User: The target is a phage tail assembly protein from Alphaproteobacteria, or possibly one domain of it, and the binder is a 69-residue minibinder.

Target sequence: MDLDMIVPDQPADELRVTLRKPITLGSQTYADLLLREPTAAEWQQWHRLEGVDADIMAISVVSGVPRPVIERIGTRDLLTAARYIARFLA

Starting design: SEEEEIEAKLAKLQGEDQHIVKLMTSLLEEGMSFETFLDMAQETAPQMAPEAGELLIQVLENHKRRKAQ

A model of the two together, with the target as the first chain:
Amino acid sequence: MDLDMIVPDQPADELRVTLRKPITLGSQTYADLLLREPTAAEWQQWHRLEGVDADIMAISVVSGVPRPVIERIGTRDLLTAARYIARFLA
Amino acid sequence: SEEEEIEAKLAKLQGEDQHIVKLMTSLLEEGMSFETFLDMAQETAPQMAPEAGELLIQVLENHKRRKAQ
């Protein structure tokens, strides 16, 4: 039996989200986001925020990408990144 | 009411599905077009439990009714 057919419901150790449209802030261009399980200290930075603001902050904190960049990613990339992080906090 | 029914269904969702429905509902309320919402719901539905995908459609239809009033 192929173990891939019996996949545990667990997120990957990390996820690279390739942005559909790269974003430039100052001299830096951001083309992807690298995400992994948040630490408790990281989660504390957004756990009191609500709605889309919480997801933007979470992605910024976990990826290390500045919030102004995350505010400009497309909503499809936002959904992909937010879904991954949410799996650790569900 | 339909809003109460939606909230009850939302509370029963498992894992990240609840988060995604909340996020998409917020995007709709902030002005996402009905077409974009539906496209995104169709794109993400295979990754969700069936009841979560159905709830996204119910959220959209409720929003349409409220906006039409």

What is the site like?

Model: It is mostly helical. The target offers a nonpolar patch around Val52 and Leu79, bordered by Asp55 and by the positive charges of Arg76, Arg83 and Arg87. The binder faces it with its second and third helices. All structures and outcomes here are computed, not measured.

User: Each round builds on the best design so far, the working design. What does the replacement Q47I do to complex formation?

Model: Complex formation is predicted to be disfavoured. The binder's Gln47, in helix 3, has a backbone hydrogen bond with the target's Arg83, and the isoleucine variant cannot be placed reliably. A branched side chain may disturb that local geometry in this design.

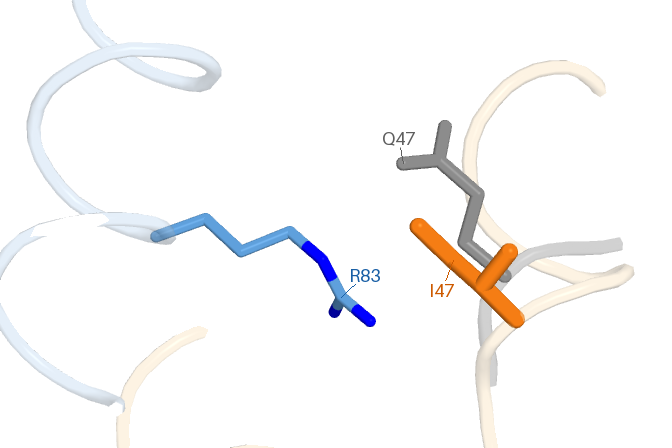
Q47I beside target Arg83, with the old side chain gray, the new one orange and the target's residues blue. Each close-up shows one of several predicted models, with close polar atoms joined by dashes; the text goes by what most predictions agree on, which may be fewer bonds.

User: Does the binder attach better after E16Q?

Model: No, it is predicted to attach far less well. In helix 2, its Glu16 rests against the target's Ala86 and forms salt bridges with Arg83 and Arg87. Glutamine has a similar shape but no charge, and no dependable complex emerges, suggesting that the starting design relies on that attraction.

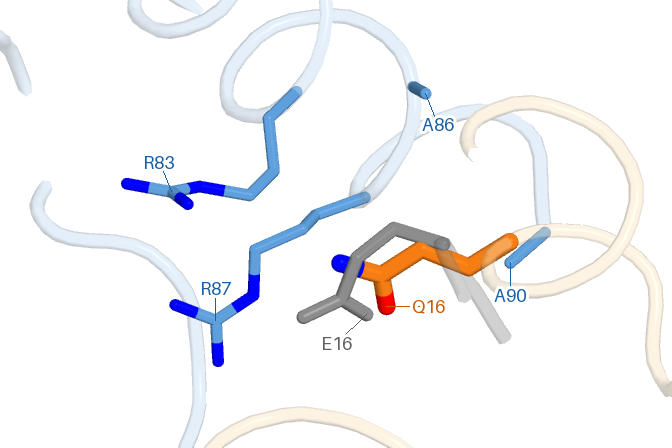
E16Q with target Arg83, Ala86, Arg87 and Ala90.

User: Is G15L likely to strengthen binding?

Model: No, it is predicted to weaken it. The binder's Gly15, in helix 2, only grazes the target's Ala90. Leucine may be too bulky there, though the variant's position is too uncertain to show a clash.

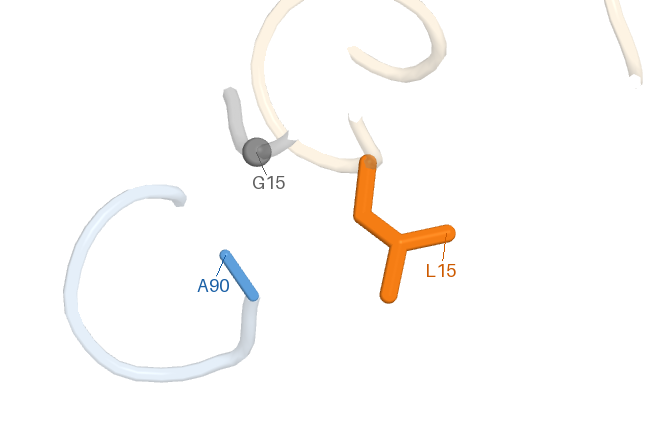
G15L beside target Ala90.

User: How do F34E and M40L together affect complex formation?

Model: It is predicted to be favoured, and both enter the working design. They lie in binder helix 3, where position 34 has no lasting target contact before or after. Met40 lies against the target's Thr75, Arg76 and Leu79, and Leu40 keeps the latter two. The less flexible leucine may fit more steadily, or Glu34 may suit the positive site from a distance, but their effects cannot be separated.

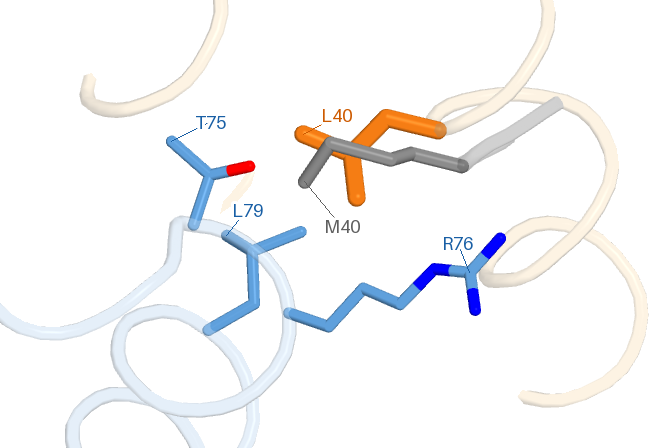
M40L with target Thr75, Arg76 and Leu79.

User: After E43S, does the binder attach better?

Model: No, it is predicted to attach about as before, so Glu43 stays in helix 3. Serine gives up a salt bridge with the target's Arg76 and merely brushes it. Elsewhere, binder Ser26 gains a hydrogen bond to the backbone of target Val52, and binder Leu40 meets target Thr75, which may compensate.

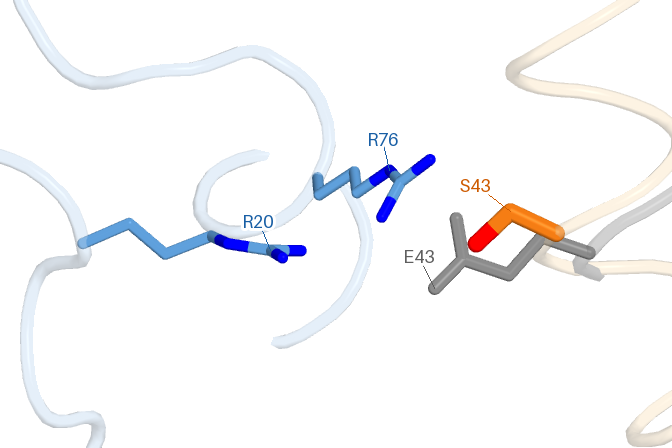
E43S with target Arg20 and Arg76.

User: Are H19F, S26R, E30N and L40M likely to strengthen binding?

Model: No, they are predicted to weaken it greatly, leaving no reliable placement. The binder's His19 hydrogen-bonds to the target's Asp55, which phenylalanine cannot do. Further along helix 2, Ser26 skims the target's Gly51 and Val52, and Glu30 leans on that valine, while L40M undoes an earlier replacement. Depriving Asp55 of its polar partner is one plausible cause among several.

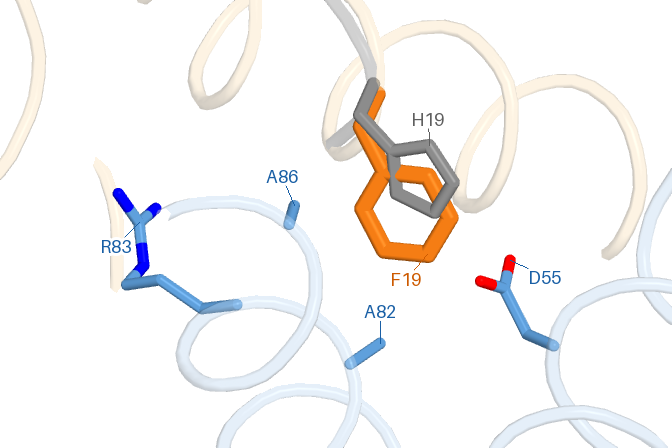
H19F, laid onto the earlier design's pose, with target Asp55, Ala82, Arg83 and Ala86.

User: What do E16K, D17Q, I20N and L27F do to complex formation?

Model: It is predicted to be strongly disfavoured, with no trustworthy arrangement. All four are in binder helix 2. Glu16 and Asp17 both pair with the target's Arg83; one charge is now reversed and the other removed. Ile20, which covers target Leu79 and Arg83, turns polar, and Leu27 grows bulkier beside target Val52. Both charge pairing and nonpolar fit probably suffer.

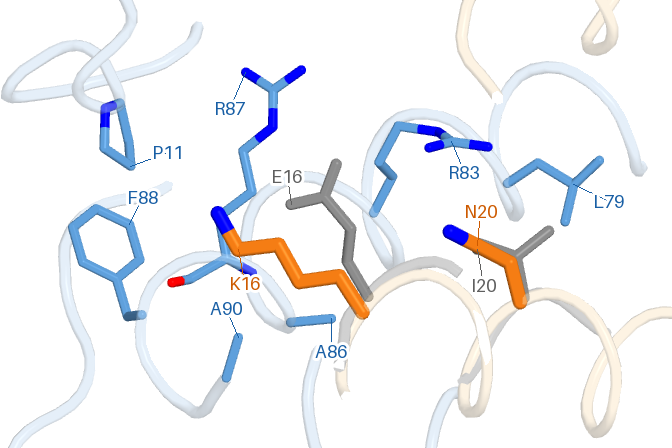
E16K and I20N, laid onto the earlier design's pose, with target residues including Leu79, Arg83 and Arg87.

User: Does D17A alone make the binder attach better?

Model: No, it is expected to attach far less well, and its position becomes uncertain. Alanine removes the salt bridge from binder Asp17 to target Arg83. As the only replacement, it points to that pairing as an important anchor.

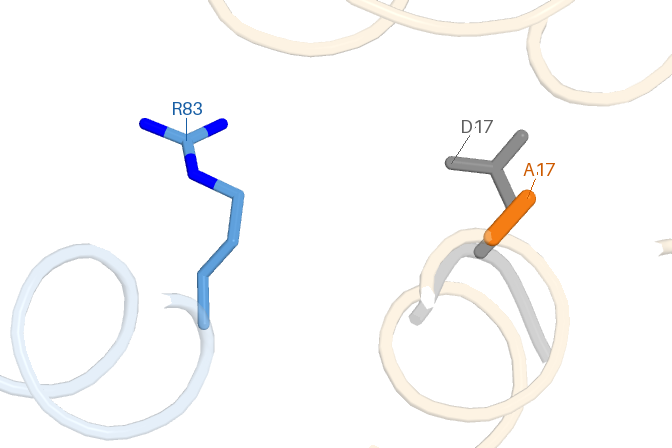
D17A beside target Arg83.

User: Is T44Q likely to strengthen binding?

Model: Yes, stronger binding is predicted, and it is carried forward. In helix 3, the binder's Thr44 hydrogen-bonds to the target's Arg83. Glutamine keeps that bond and also reaches target Leu79, while binder Leu27 gains contact with target Leu78. The longer side chain seems to combine polar bonding with extra packing.

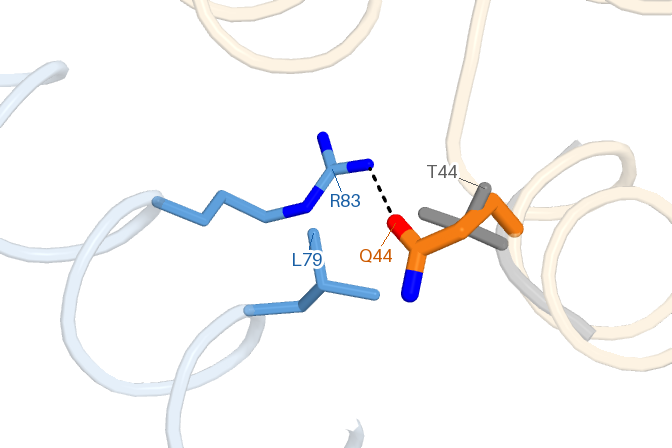
T44Q with target Leu79 and Arg83.

User: What does Q47I do to complex formation in this working design?

Model: Complex formation is now predicted to be favoured, and Ile47 is kept. Here the binder's Gln47 hardly reaches the target's Arg83, whereas isoleucine settles against it, plausibly along the nonpolar part of its side chain. Unlike in the first round, there is no backbone hydrogen bond to lose, and the intervening replacements may explain the reversal.

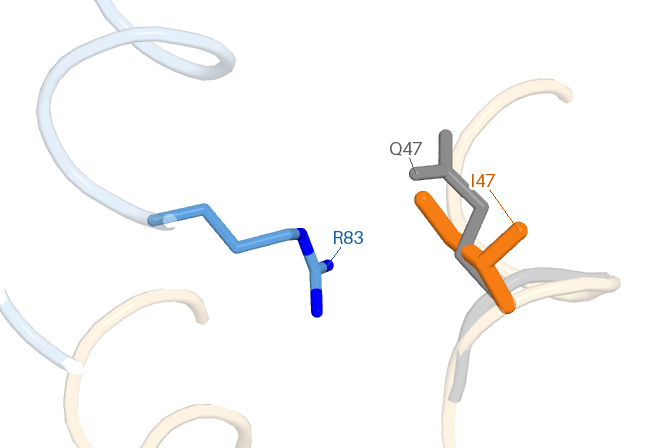
Q47I beside target Arg83.

User: Does the binder attach better with G15Y, I20K, L27M and I47Y?

Model: No, it is predicted to attach much less well, without a convincing complex. Lysine puts a positive charge where binder Ile20 meets the target's Leu79 and Arg83, probably suiting neither. Methionine alters the contact with target Val52 and Leu78, and the tyrosines add bulk near target Ala90 and Arg83. Any of these could contribute.

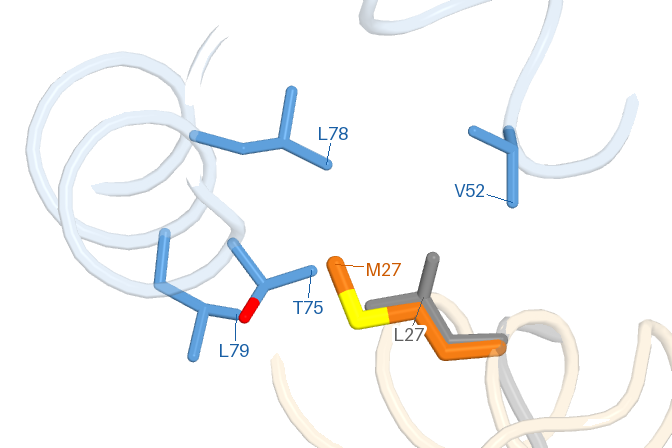
L27M, laid onto the earlier design's pose, with target Val52, Thr75, Leu78 and Leu79.

User: Are M24V, S26F, E30Y and Q44H likely to strengthen binding?

Model: No, much weaker binding is predicted, and the placement is unreliable. Valine shortens the binder's Met24, which touches target Leu79, and histidine may not preserve the hydrogen bond from binder Gln44 to target Arg83. The rings at binder positions 26 and 30 could also crowd the target's Gly51 and Val52.

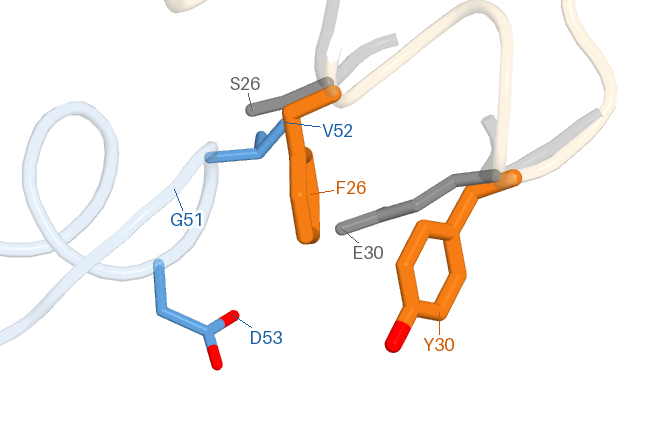
S26F and E30Y, laid onto the earlier design's pose, with target Gly51, Val52 and Asp53.

User: How does E30W affect complex formation?

Model: It is predicted to be strongly disfavoured. The binder's Glu30 rests on the target's Val52, while tryptophan finds no consistent contact. A large ring seems poorly suited to this edge, although the lost contact hardly explains so large a drop.

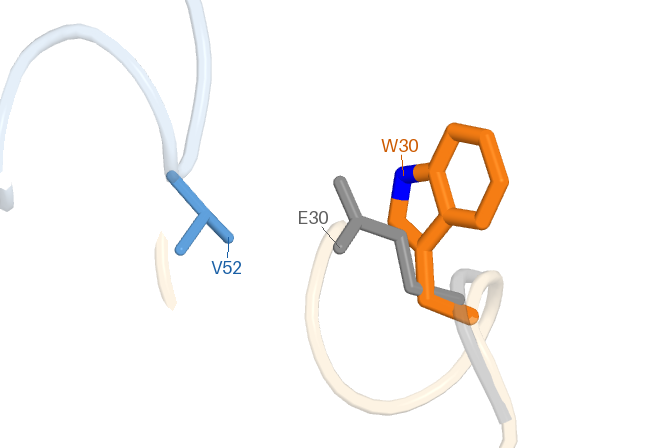
E30W beside target Val52.

User: After E7Q, G15A, E30N and Q42N, does the binder attach better?

Model: No, it is predicted to attach less well. Binder positions 7 and 42, in helices 1 and 3, make no sustained target contact either way. Its Ala15 now sits against target Ala90, and its Ser26 gains contact with target Gly51 and a hydrogen bond to the Val52 backbone. However, binder Asn30 scarcely reaches Val52. That loss may outweigh the gains, but the contacts do not settle it.

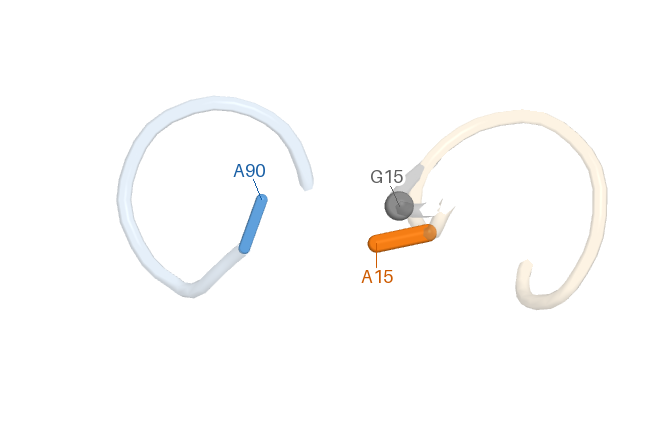
G15A beside target Ala90.

User: Are G15A, E16T, P46K and R66K likely to strengthen binding?

Model: Yes, binding is predicted to strengthen, and all four join the working design. Binder Ala15 again fits against target Ala90. Binder Thr16 still touches target Arg87 but loses both salt bridges, so that charge is dispensable in this setting, despite the E16Q result. Binder positions 46 and 66, in helices 3 and 4, have no persistent target contact before or after. Replacing glycine and proline may steady the helices, though no single replacement can take the credit.

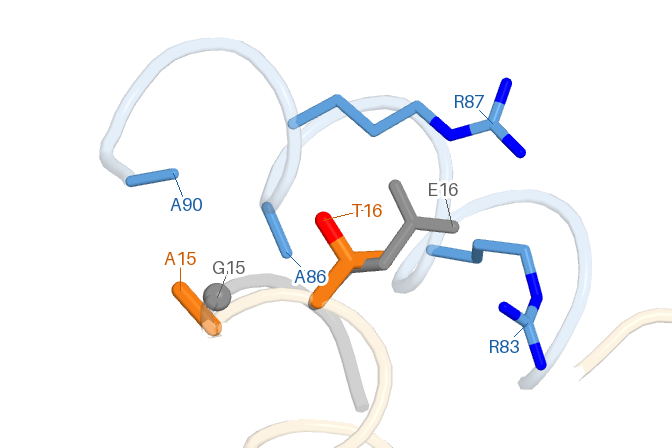
E16T and G15A with target Arg83, Ala86, Arg87 and Ala90.

User: What does Q44V do to complex formation?

Model: It is predicted to be strongly disfavoured, with no well-defined complex. The binder's Gln44 touches the target's Leu79 and hydrogen-bonds to Arg83. Valine resembles the earlier threonine in shape but cannot make the bond that threonine and glutamine share, suggesting that a polar group matters here.

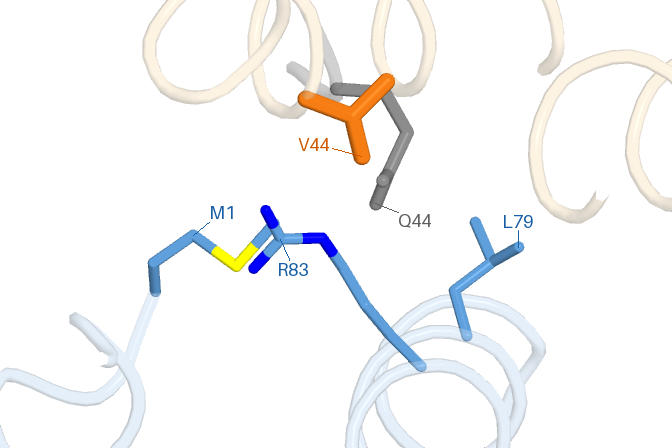
Q44V with target Met1, Leu79 and Arg83.

User: Does the binder attach better with T16D and L23K?

Model: No, it is predicted to attach far less well and cannot be positioned with confidence. Its Leu23, in helix 2, nestles among the target's Val52, Asp55 and Leu79. Burying lysine there is probably costly, even with an aspartate nearby. T16D restores a negative charge near target Arg87, but aspartate tends to destabilise helices and may share the blame.

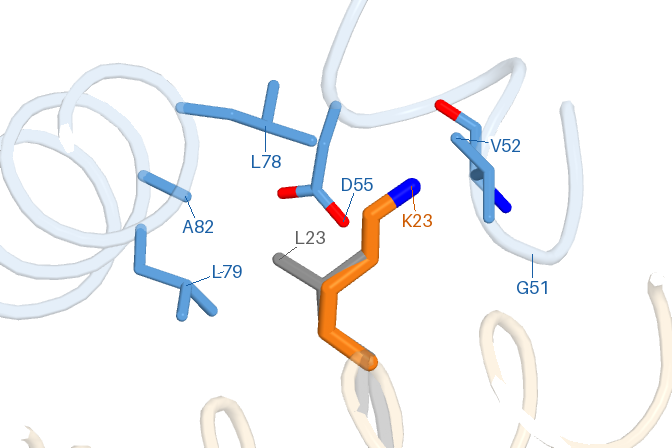
L23K, laid onto the earlier design's pose, with target residues including Val52, Asp55 and Leu79.

User: Is M24W likely to strengthen binding?

Model: No, it is predicted to weaken it sharply. The binder's flexible Met24 lies against the target's Leu79, and with tryptophan no credible arrangement appears. The rigid double ring is probably too large for that space.

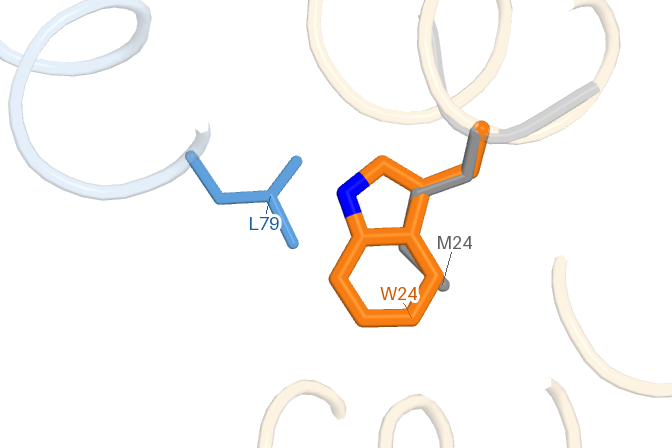
M24W, laid onto the earlier design's pose, beside target Leu79.

User: Which design comes out best overall?

Model: The one carrying G15A, E16T, F34E, M40L, T44Q, P46K, Q47I and R66K. It is predicted to bind far better than the starting design, and its interface is modelled with confidence.

Final design: SEEEEIEAKLAKLQATDQHIVKLMTSLLEEGMSEETFLDLAQEQAKIMAPEAGELLIQVLENHKRKKAQ

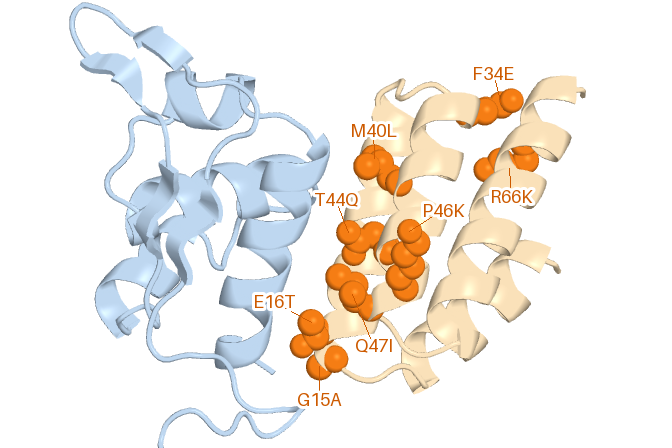
The whole final complex, with the target pale blue, the binder pale orange and the side chains that differ from the start as orange spheres.

User: What does this target want from a binder?

Model: The predictions favour medium-sized nonpolar side chains over the target's Val52, Leu78 and Leu79, supplied by the binder's Ile20, Leu23, Met24, Leu27 and Leu40. They also favour surrounding the target's Arg83 with an acid at binder position 17, a hydrogen-bonding glutamine at 44 and, with that glutamine present, isoleucine at 47.

At the rim, the favoured design keeps His19 as a polar partner for target Asp55, Glu30 against target Val52 and a small Ala15 against target Ala90. The salt bridge from binder position 43 appears optional, while the need for those from position 16 seems to depend on the substitute and its neighbours.

The predictions argue against removing the charge at binder position 17 or the polar group at 44, and against tryptophan at 24 or 30 and leucine at 15. Polar or charged side chains at 20 and 23 also look unfavourable, though that evidence comes only from combined replacements.